Biochemist: A loop methionine stands out on this target, an alpha amylase catalytic region from the Bacteroidota/Chlorobiota group: aromatic rings from separate helices of our 92-residue minibinder meet around it.

The target sequence is: MKKLYIALLAAVVATSTYAQEQEVSQSWSSNRPDGHAPISVMGDHTHKKGEFMFSYRYMNMQMNDLKRGNDDVSFDSVLLPNGGEYMVTPTDMPMNMHMLGGMYAVSDKVTLEAMLGYTSMDMEHLTAMGGTFSTASSGITDLKLSALYTVFNKNRQQLHGKVGVSLPTGSIDEMDVTPVSNGNEVILPYPMQIGSGTVDALLGATFLWQTDRFSGGNQVNGVIRTGTNDRDYRLGNVYSLDNWIAYKTADWISFSARVKGSVVSEIDGANPDLNPLMVITADTRNSGGTYIDGGLGFNLYAYKGALKNVRLGVEVATPLLQDVNGVQLKRKETVTVGLQYSL

The starting binder is: DKKTKLKRELQRDLVKLYKEYKKNGNKNKFLKDLKKQIKKFFKEMDDDDEDMQKDFEKLLKKYGDFLDSFGDDDDGDDLFFYFMYNLMNIIR

Predicted starting complex, target first:
């Protein structure tokens, strides 16, 4: 009786171990709607040797009202003569970005990525006298080139690193006509410029996991500026930690939640053609900060048929915290929509 | 830092003068008070840059002429903003 009981326990342990070994041998798979991160996350996945992916993203960020540190403040509080120090404040700035991306895997461990965008911005202003005026800028962004290295892909988990460069293809020479320029163009303040003007290092790491119905990831990124641009300043470094979870509702749709923390350093140096006394956006003390954003989104995946390997992603993100240096425009909602296609 | 404080004080004082002018309409007093405040600023800066002071006097004359030509309409605020922008660039 004891020998039979022992034999039965050994059989149960053996079958349980076999099931665990089969489960452990599975690799992380992109062949599901949540095989890509929420659409706002870039460099989130790698490809198999010879695979190519094209992506297009549209992003709209709304910005209006002001923050001083973590506090909402009025426009009058930044304007002369009573409470503020400036002649001009921005009041709103919608920002639109179109971004093209391409990935190509030269091996099962190395995926190359290139990204180039087109940004447009329209900024409304209020003067200390009560008048308003608008400025606009648009242009191509800095070209980003990266290599993604797969460290491991096993047990339904993947880790990859990123090393890249951002090339200063975006303009830092954007100008516009204002009420004060008498028909002449003047250099626009820092938020209205398109690029960094520097060669920047791109560093990152991404961890991915999945179960039968859930997936998620964590991504760290760093943008590290090198040198000083031709207008005598350097944008702040950017550090971020992006965290998401997704639920695969069906083979063609998943839903996601995301929380991103980021730190942007203050601008170093100053553009000599800007006067920091006139407008908050020309004063480098009013640059950088700490941000926490929350996002909700969904991914659509065509896994068969005429549109096979086409993906559509949508996300709406909102600030949960923004603690800015000095005084800056308050961020509102960001909407991101993207199309991706793998070959 | 001390020079930056003086520049911010000048800016504040000139905006106060302009807002007073908007209420009372006394252009001659406004331009006189502007000139007085800017001369006080140059004295407090301990800066004898004659080219800067000549540039200021040209700007003030030009602004006075603009007020005579355009001053009573919606353009008055834009003219003052033009003056302040150019002044702050002169004294940068």
């Amino acid at each position: 009786m004891k020998k039979l009981y022992i034999a039965l326990l050994a059989a149960v342990v053996a079958t349980s171990t076999y099931a665990q070994e089969q489960e452990v041998s599975q690799s992380w798979s992109s062949n599901r709607p949540d095989g890509h991160a929420p659409i706002s996350v870039m460099g989130d996945h790698t490809h198999k040797k010879g695979e190519f992916m094209f992506s297009y993203r549209y992003m709209n960020m709304q910005m209006n009202d002001l923050k001083r540190g973590n506090d909402d403040v009025s426009f009058d509080s930044v304007l002369l003569p009573n409470g503020g120090e400036y002649m001009v404040t921005p009041t709103d700035m919608p920002m639109n970005m179109h971004m093209l991306g391409g990935m190509y895997a030269v091996s099962d461990k190395v995926t190359l990525e290139a990204m180039l965008g087109y940004t447009s911005m329209d900024m409304e202003h209020l003067t200390a006298m009560g008048g308003t005026f608008s400025t606009a800028s648009s242009g191509i962004t800095d070209l980003k080139l990266s290599a993604l290295y797969t460290v491991f892909n096993k047990n339904r988990q993947q880790l990859h690193g990123k090393v890249g460069v951002s090339l200063p293809t975006g303009s830092i020479d954007e100008m516009d006509v204002t009420p004060v320029s008498n028909g002449n163009e003047v250099i626009l303040p820092y938020p209205m410029q398109i690029g960094s003007g520097t060669v920047d290092a791109l560093l990152g790491a991404t961890f991915l996991w999945q179960t039968d119905r859930f997936s998620g990831g964590n991504q760290v990124n760093g943008v590290i500026r090198t040198g000083t641009n031709d207008r005598d300043y350097r944008l702040g470094n950017v550090y971020s930690l992006d965290n998401w979870i997704a639920y695969k509702t069906a083979d063609w749709i998943s839903f996601s939640a995301r929380v991103k923390g980021s730190v942007v350093s203050e601008i170093d140096g100053a553009n000599p053609d800007l006067n920091p006394l006139m407008v908050i956006t020309a004063d480098t003390r009013n640059s950088g900060g700490t941000y926490i954003d929350g996002g909700l989104g969904f991914n659509l995946y065509a896994y068969k048929g005429a549109l096979k390997n086409v993906r559509l992603g949508v996300e709406v993100a909102t600030p949960l915290l923004q603690d800015v240096n000095g005084v800056q425009l308050k961020r509102k909602e960001t909407v991101t929509v993207g199309l991706q296609y793998s070959l | 830092d001390k020079k930056t404080k003086l520049k911010r004080e000048l800016q504040r004082d000139l905006v106060k003068l302009y807002k007073e002018y908007k209420k009372n309409g006394n252009k001659n007093k406004f331009l006189k008070d502007l000139k007085k405040q800017i001369k006080k600023f140059f004295k407090e800066m301990d800066d004898d840059d004659e080219d800067m002071q000549k540039d200021f006097e040209k700007l003030l004359k030009k602004y006075g002429d603009f007020l005579d030509s355009f001053g009573d309409d919606d353009d008055g605020d834009d003219l003052f903003f033009y003056f302040m922008y150019n002044l702050m660039n002169i004294i940068r």

Structural biologist: That is target M129, in a site made mostly of loops and contacted by binder helices 1 and 4. All structures and binding outcomes here are predictions, with no measurements behind them. Each variant is made from the baseline, the best design so far, and compared with it.

Biochemist: Binder F80 rests on target M129, and binder R92 hydrogen-bonds to the target's P272 backbone. Is F80->L + R92->E predicted to strengthen or weaken binding?

Structural biologist: To weaken it greatly, leaving no reliable bound arrangement. Leucine offers less surface, and glutamate cannot donate arginine's hydrogen bond, so either swap could be responsible.

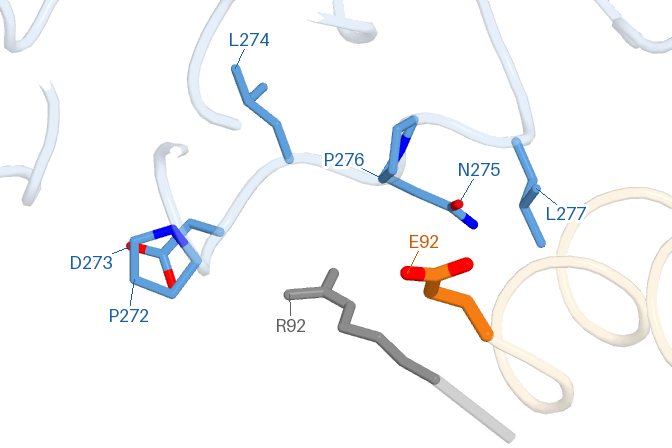
R92->E beside target P272 through L277, with the old side chain gray, the new one orange and target residues blue. Each close-up shows one of several predicted models, with close polar atoms joined by dashes; some don't hold up in repeat predictions, and the text doesn't count them.

Biochemist: Binder V15 nestles against target L80, P81 and M87. Binder M88 touches target M278 and makes a backbone hydrogen bond to N275. Does V15->F + M88->E weaken the interaction?

Structural biologist: Yes, severely in the prediction, and the binder's placement becomes uncertain. The ring may crowd a snug spot, while glutamate brings charge to a greasy one.

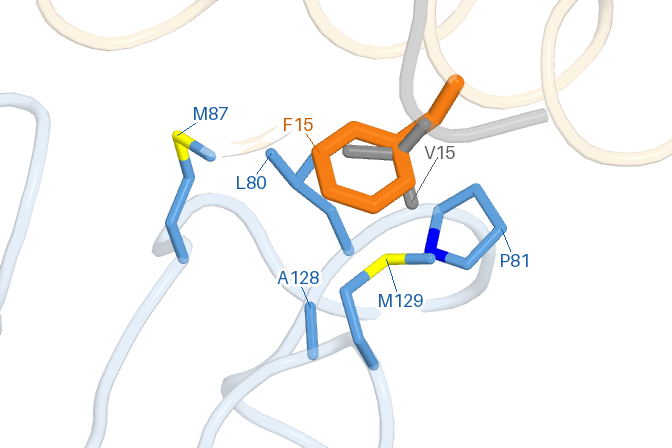
V15->F with target L80, P81 and M87.

Biochemist: Binder Q11 touches target L80 and M87 and hydrogen-bonds to the L277 backbone; binder D77 meets target M129. Is Q11->F + D77->M an upgrade or a downgrade?

Structural biologist: A predicted downgrade. F11 touches target L80 and L277, and M77 meets target M129 and G131. Binder M88 and R92 gain contacts, but K7 leaves target L277 and R12 loses its hydrogen bond to target P81. The rigid ring may shift helix 1.

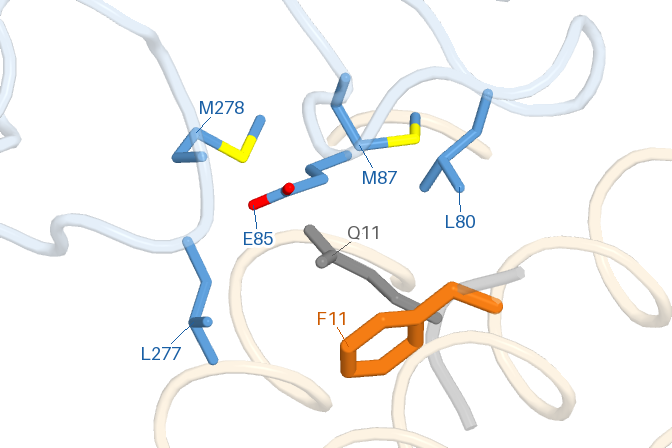
Q11->F among target L80, M87 and L277.

Biochemist: Binder R8 lies against target L277 and forms salt bridges with E85 and D283, close to the positive R285. Should R8->H + R92->Y, also replacing the arginine at target P272, strengthen or weaken binding?

Structural biologist: It is predicted to weaken it. H8 only touches target E85, and Y92 lies along target N275, P276 and L277. That packing probably fails to repay the lost salt bridges and hydrogen bond.

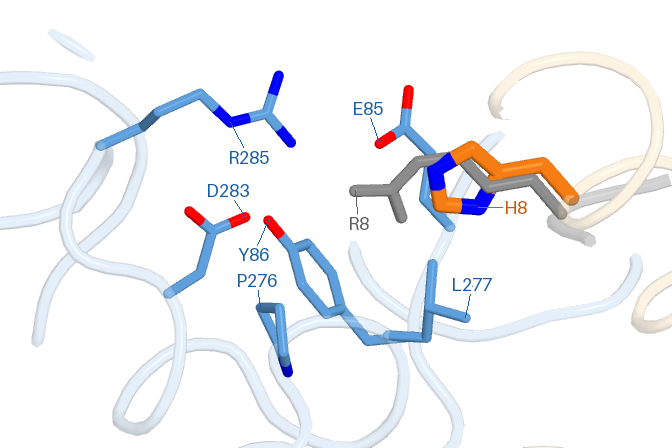
R8->H near target E85, D283 and R285.

Biochemist: R8->K + Q11->S changes that salt-bridging arginine and the glutamine bonded to target L277. Does it weaken the interaction?

Structural biologist: No, the modelled interaction is essentially unaffected, and the baseline stays. K8 keeps the bridge to target E85, while S11 only grazes target L80. Binder K7 and R12 lose contacts, but M88 and I91 gain some. A positive charge may suffice at position 8, and glutamine's hydrogen bond looks dispensable.

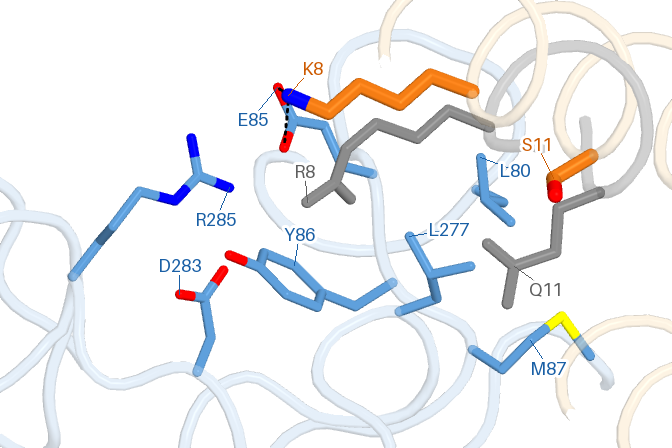
R8->K + Q11->S with target L80, E85 and L277.

Biochemist: Binder K19 touches target P81 and hydrogen-bonds to the A128 backbone. Is K19->H + F80->Y, also altering the ring on target M129, an upgrade or a downgrade?

Structural biologist: A computed downgrade. Both new residues keep the same partners, so the contacts don't explain it.

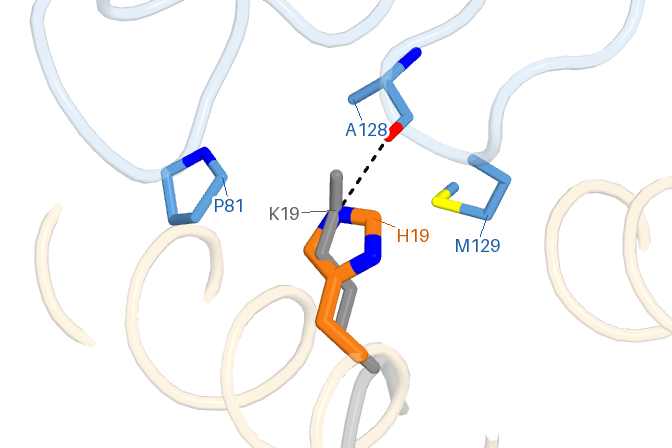
K19->H beside target P81, A128 and M129.

Biochemist: Binder R12 lies over target L80 and P81 and hydrogen-bonds to the backbone of P81 and G84. Would R12->N + D77->I, also changing the aspartate at target M129, strengthen or weaken binding?

Structural biologist: Predicted binding is much weaker. N12 and I77 keep the packing, but those hydrogen bonds vanish. Asparagine is probably too short to reach the loop's carbonyls.

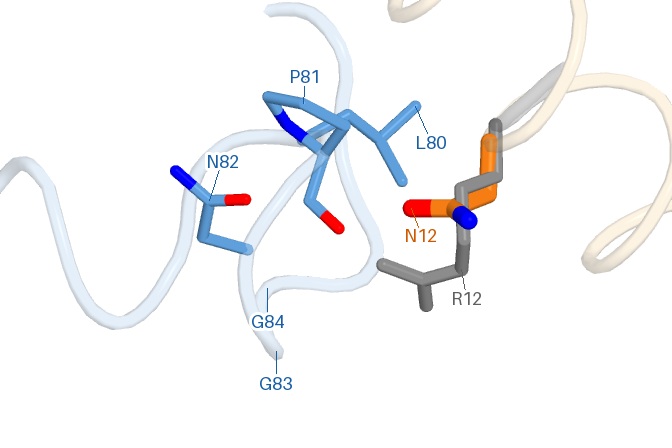
R12->N against the target loop from L80 to G84.

Biochemist: Binder Y18 leans on target M129, and its neighbour K19 meets target P81 and A128. Does Y18->I + K19->V weaken the interaction?

Structural biologist: Yes, a large loss is predicted, with no trustworthy complex to inspect. These shorter, beta-branched residues may lack reach and favor the helix less.

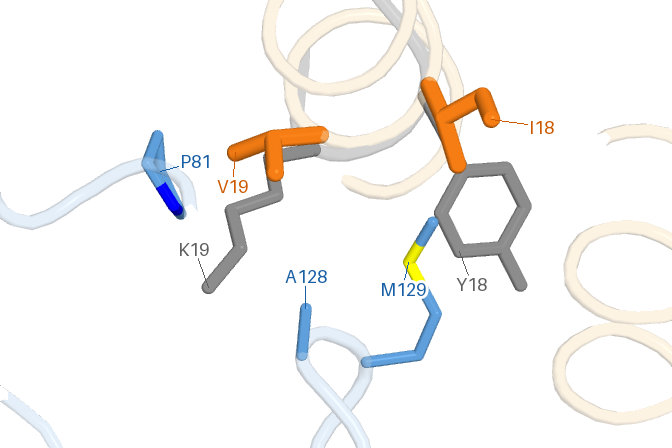
Y18->I + K19->V with target P81, A128 and M129.

Biochemist: R12->L + M88->N replaces the arginine bonded to target P81 and G84 and the methionine on target M278. Upgrade or downgrade?

Structural biologist: A steep predicted downgrade, without a dependable docking position. Leucine's side chain cannot hydrogen-bond, and asparagine is a poor hydrophobic partner; both may matter.

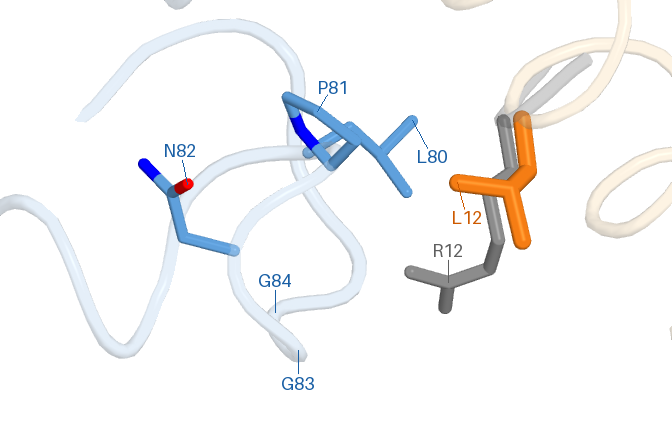
R12->L near target L80, P81 and G84.

Biochemist: Q11->K + R92->Y changes the residues bonded to the target backbone at L277 and P272. Is it expected to strengthen or weaken binding?

Structural biologist: To weaken it sharply, and the modelled contacts are too uncertain to read. Lysine's charge may be unwelcome between target L80 and M87, though tyrosine could contribute.

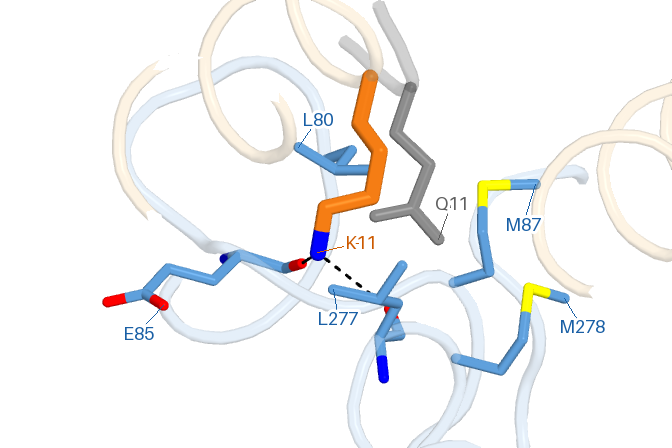
Q11->K among target L80, M87 and L277.

Biochemist: Binder Y85 covers target V180 and M278, while binder R12 holds the target's P81 loop. Does R12->Q + Y85->K weaken the interaction?

Structural biologist: Yes, the prediction is far poorer, with no settled binding mode. Glutamine lacks arginine's reach, and lysine probably suits the nonpolar patch less than a ring does.

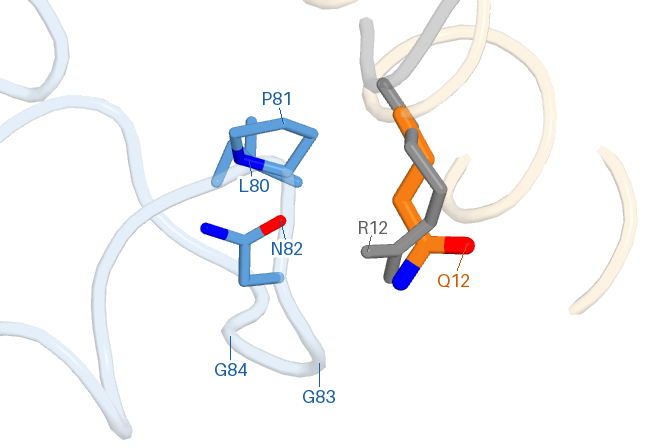
R12->Q beside target L80, P81 and G84.

Biochemist: R8->N + D77->G replaces the partner of target E85 and D283, and the aspartate on target M129. Upgrade or downgrade?

Structural biologist: A major computed downgrade, and the binder finds no convincing position. Asparagine cannot form salt bridges, and glycine may loosen helix 4.

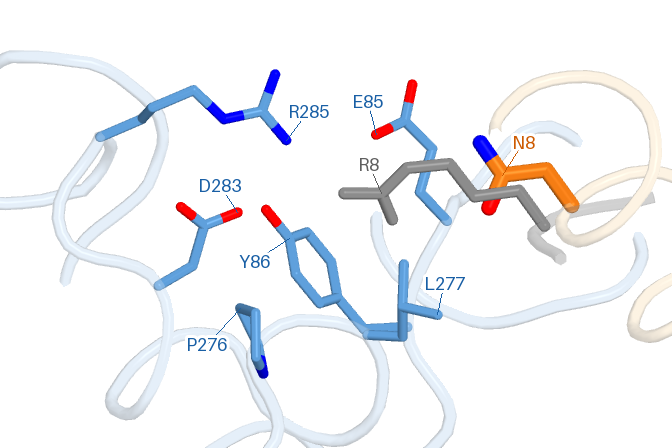
R8->N with target E85, D283 and R285.

Biochemist: Q11->M + F66->Q changes the glutamine at target L80, M87 and L277, plus a helix 3 residue with no lasting target contact. Stronger or weaker binding?

Structural biologist: Predicted to be stronger, so both swaps enter the baseline. M11 packs against target L80 and L277 without the hydrogen bond, and Q66 still makes no consistent contact. Flexible, uncharged methionine may fit this greasy patch better than phenylalanine or lysine, though an indirect effect of Q66 remains possible.

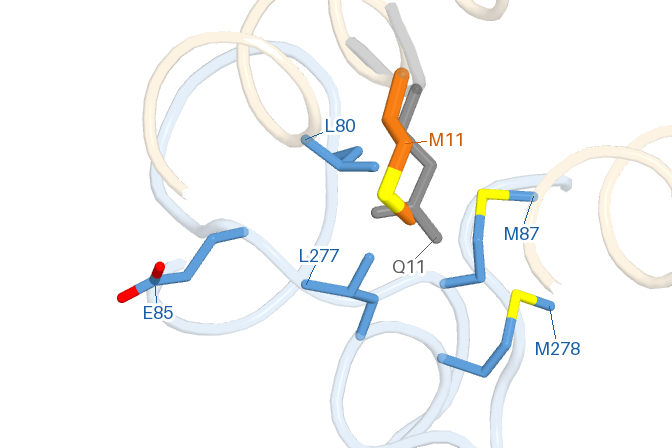
Q11->M among target L80, M87 and L277.

Biochemist: In this baseline, binder R8 keeps its salt bridges and also bonds to the target's E85 backbone. Binder R92 bonds to the target backbone at P272 and L274 and touches N275. Does R8->E + R92->Q weaken the interaction?

Structural biologist: Yes, heavily, by prediction. E8 puts negative charge beside target E85, and Q92 merely brushes target N275 and P276. Binder M88 gains packing on target N275, while binder Y82 loses target V180. Repulsion and lost hydrogen bonds are plausible causes.

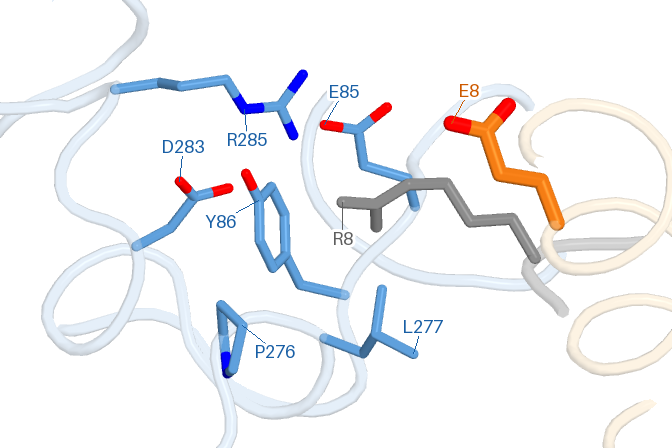
R8->E near target E85, D283 and R285.

Biochemist: Binder F81 spans target M87, V88, T127, M129, P179, V180 and M278, and binder V15 still meets target L80, P81 and M87. Is V15->I + F81->L an upgrade or a downgrade?

Structural biologist: Neither; a predicted sideways move that isn't carried forward. L81 keeps only target T127 and M129, but I15 adds target M129 and binder D78 reaches target P179. The gains may offset the losses, or the ring may be unnecessary.

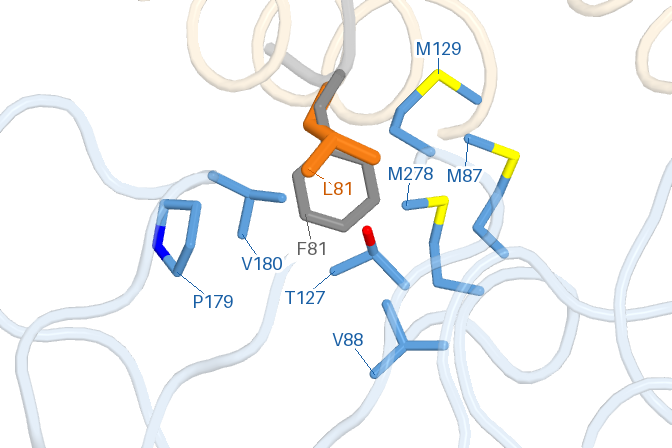
F81->L with target M87, T127, M129 and V180.

Biochemist: Binder Y82 lies against target V180 and N182, and binder D77 against target M129. Should D77->V + Y82->H strengthen or weaken binding?

Structural biologist: It is predicted to weaken it. V77 hardly reaches target M129, while H82 keeps its partners and adds a hydrogen bond to the target's V180 backbone. That bond may not make up for a smaller ring and the missing aspartate.

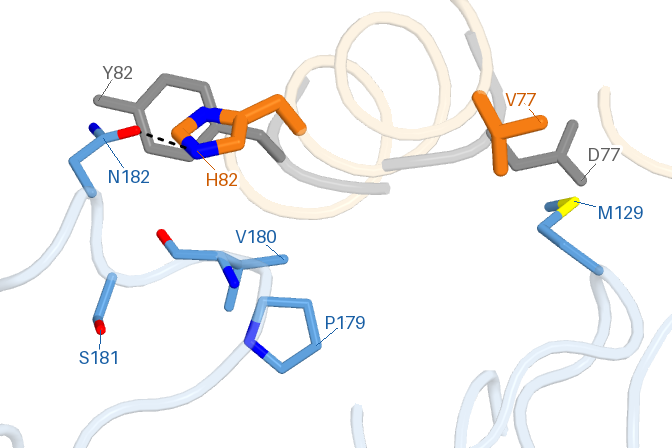
D77->V + Y82->H beside target M129, V180 and N182.

Biochemist: K19->F + F81->L replaces the lysine at target P81 and A128, and the ring stretching from target M87 to V180. Does it weaken the interaction?

Structural biologist: No, the modelled interaction tightens, and both swaps join the baseline. F19 gives up the hydrogen bond to target A128 and packs against P81 and M129; binder L81 touches target M87 and T127. Since leucine also appears in the sideways move, the new ring bridging proline and methionine is a plausible source of the gain, but neither swap is isolated.

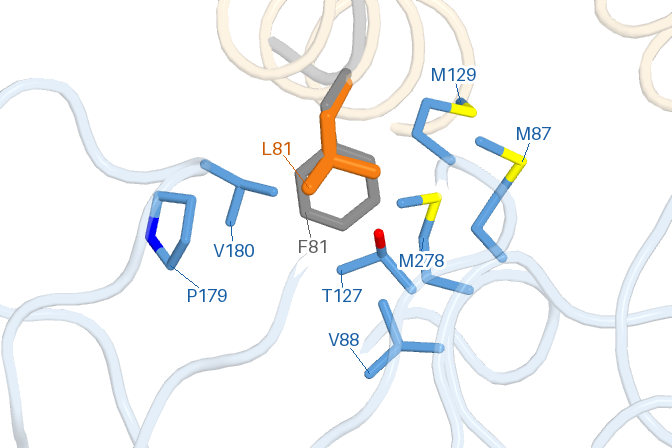
F81->L near target M87, T127 and M129.

Biochemist: Which design comes out best overall?

Structural biologist: The one carrying Q11->M + K19->F + F66->Q + F81->L. It is predicted to bind far better than the start, with a confidently modelled interface.

Its sequence is: DKKTKLKRELMRDLVKLYFEYKKNGNKNKFLKDLKKQIKKFFKEMDDDDEDMQKDFEKLLKKYGDQLDSFGDDDDGDDLFLYFMYNLMNIIR

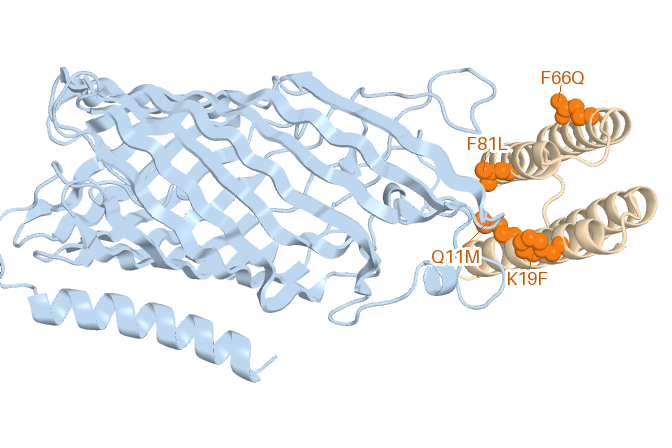
The whole final complex, target pale blue and binder pale orange, with side chains that differ from the start as orange spheres.

Biochemist: So what does this target want from a binder?

Structural biologist: The predictions favor hydrophobic cover for its loops, flanked by long polar side chains. On binder helix 1, that means flexible methionine at 11, compact valine or perhaps isoleucine at 15, and aromatics at 18 and 19 around target M129. Binder position 8 favors a positive charge facing target E85, and 12 an arginine reaching the target backbone at P81 and G84.

On helix 4, they favor keeping D77 and F80 against target M129, leucine at 81 and M84 against target M87, and Y82, Y85 and M88 across target V180 and M278. The binder's terminal R92 supplies hydrogen bonds to the target backbone.

They disfavor losing the positive charge at binder position 8, replacing the arginines at 12 and 92, putting bulky rings at 11 or 15, and bringing charge to 11, 85 or 88. Because the swaps all come in pairs, each single-position preference is an inference.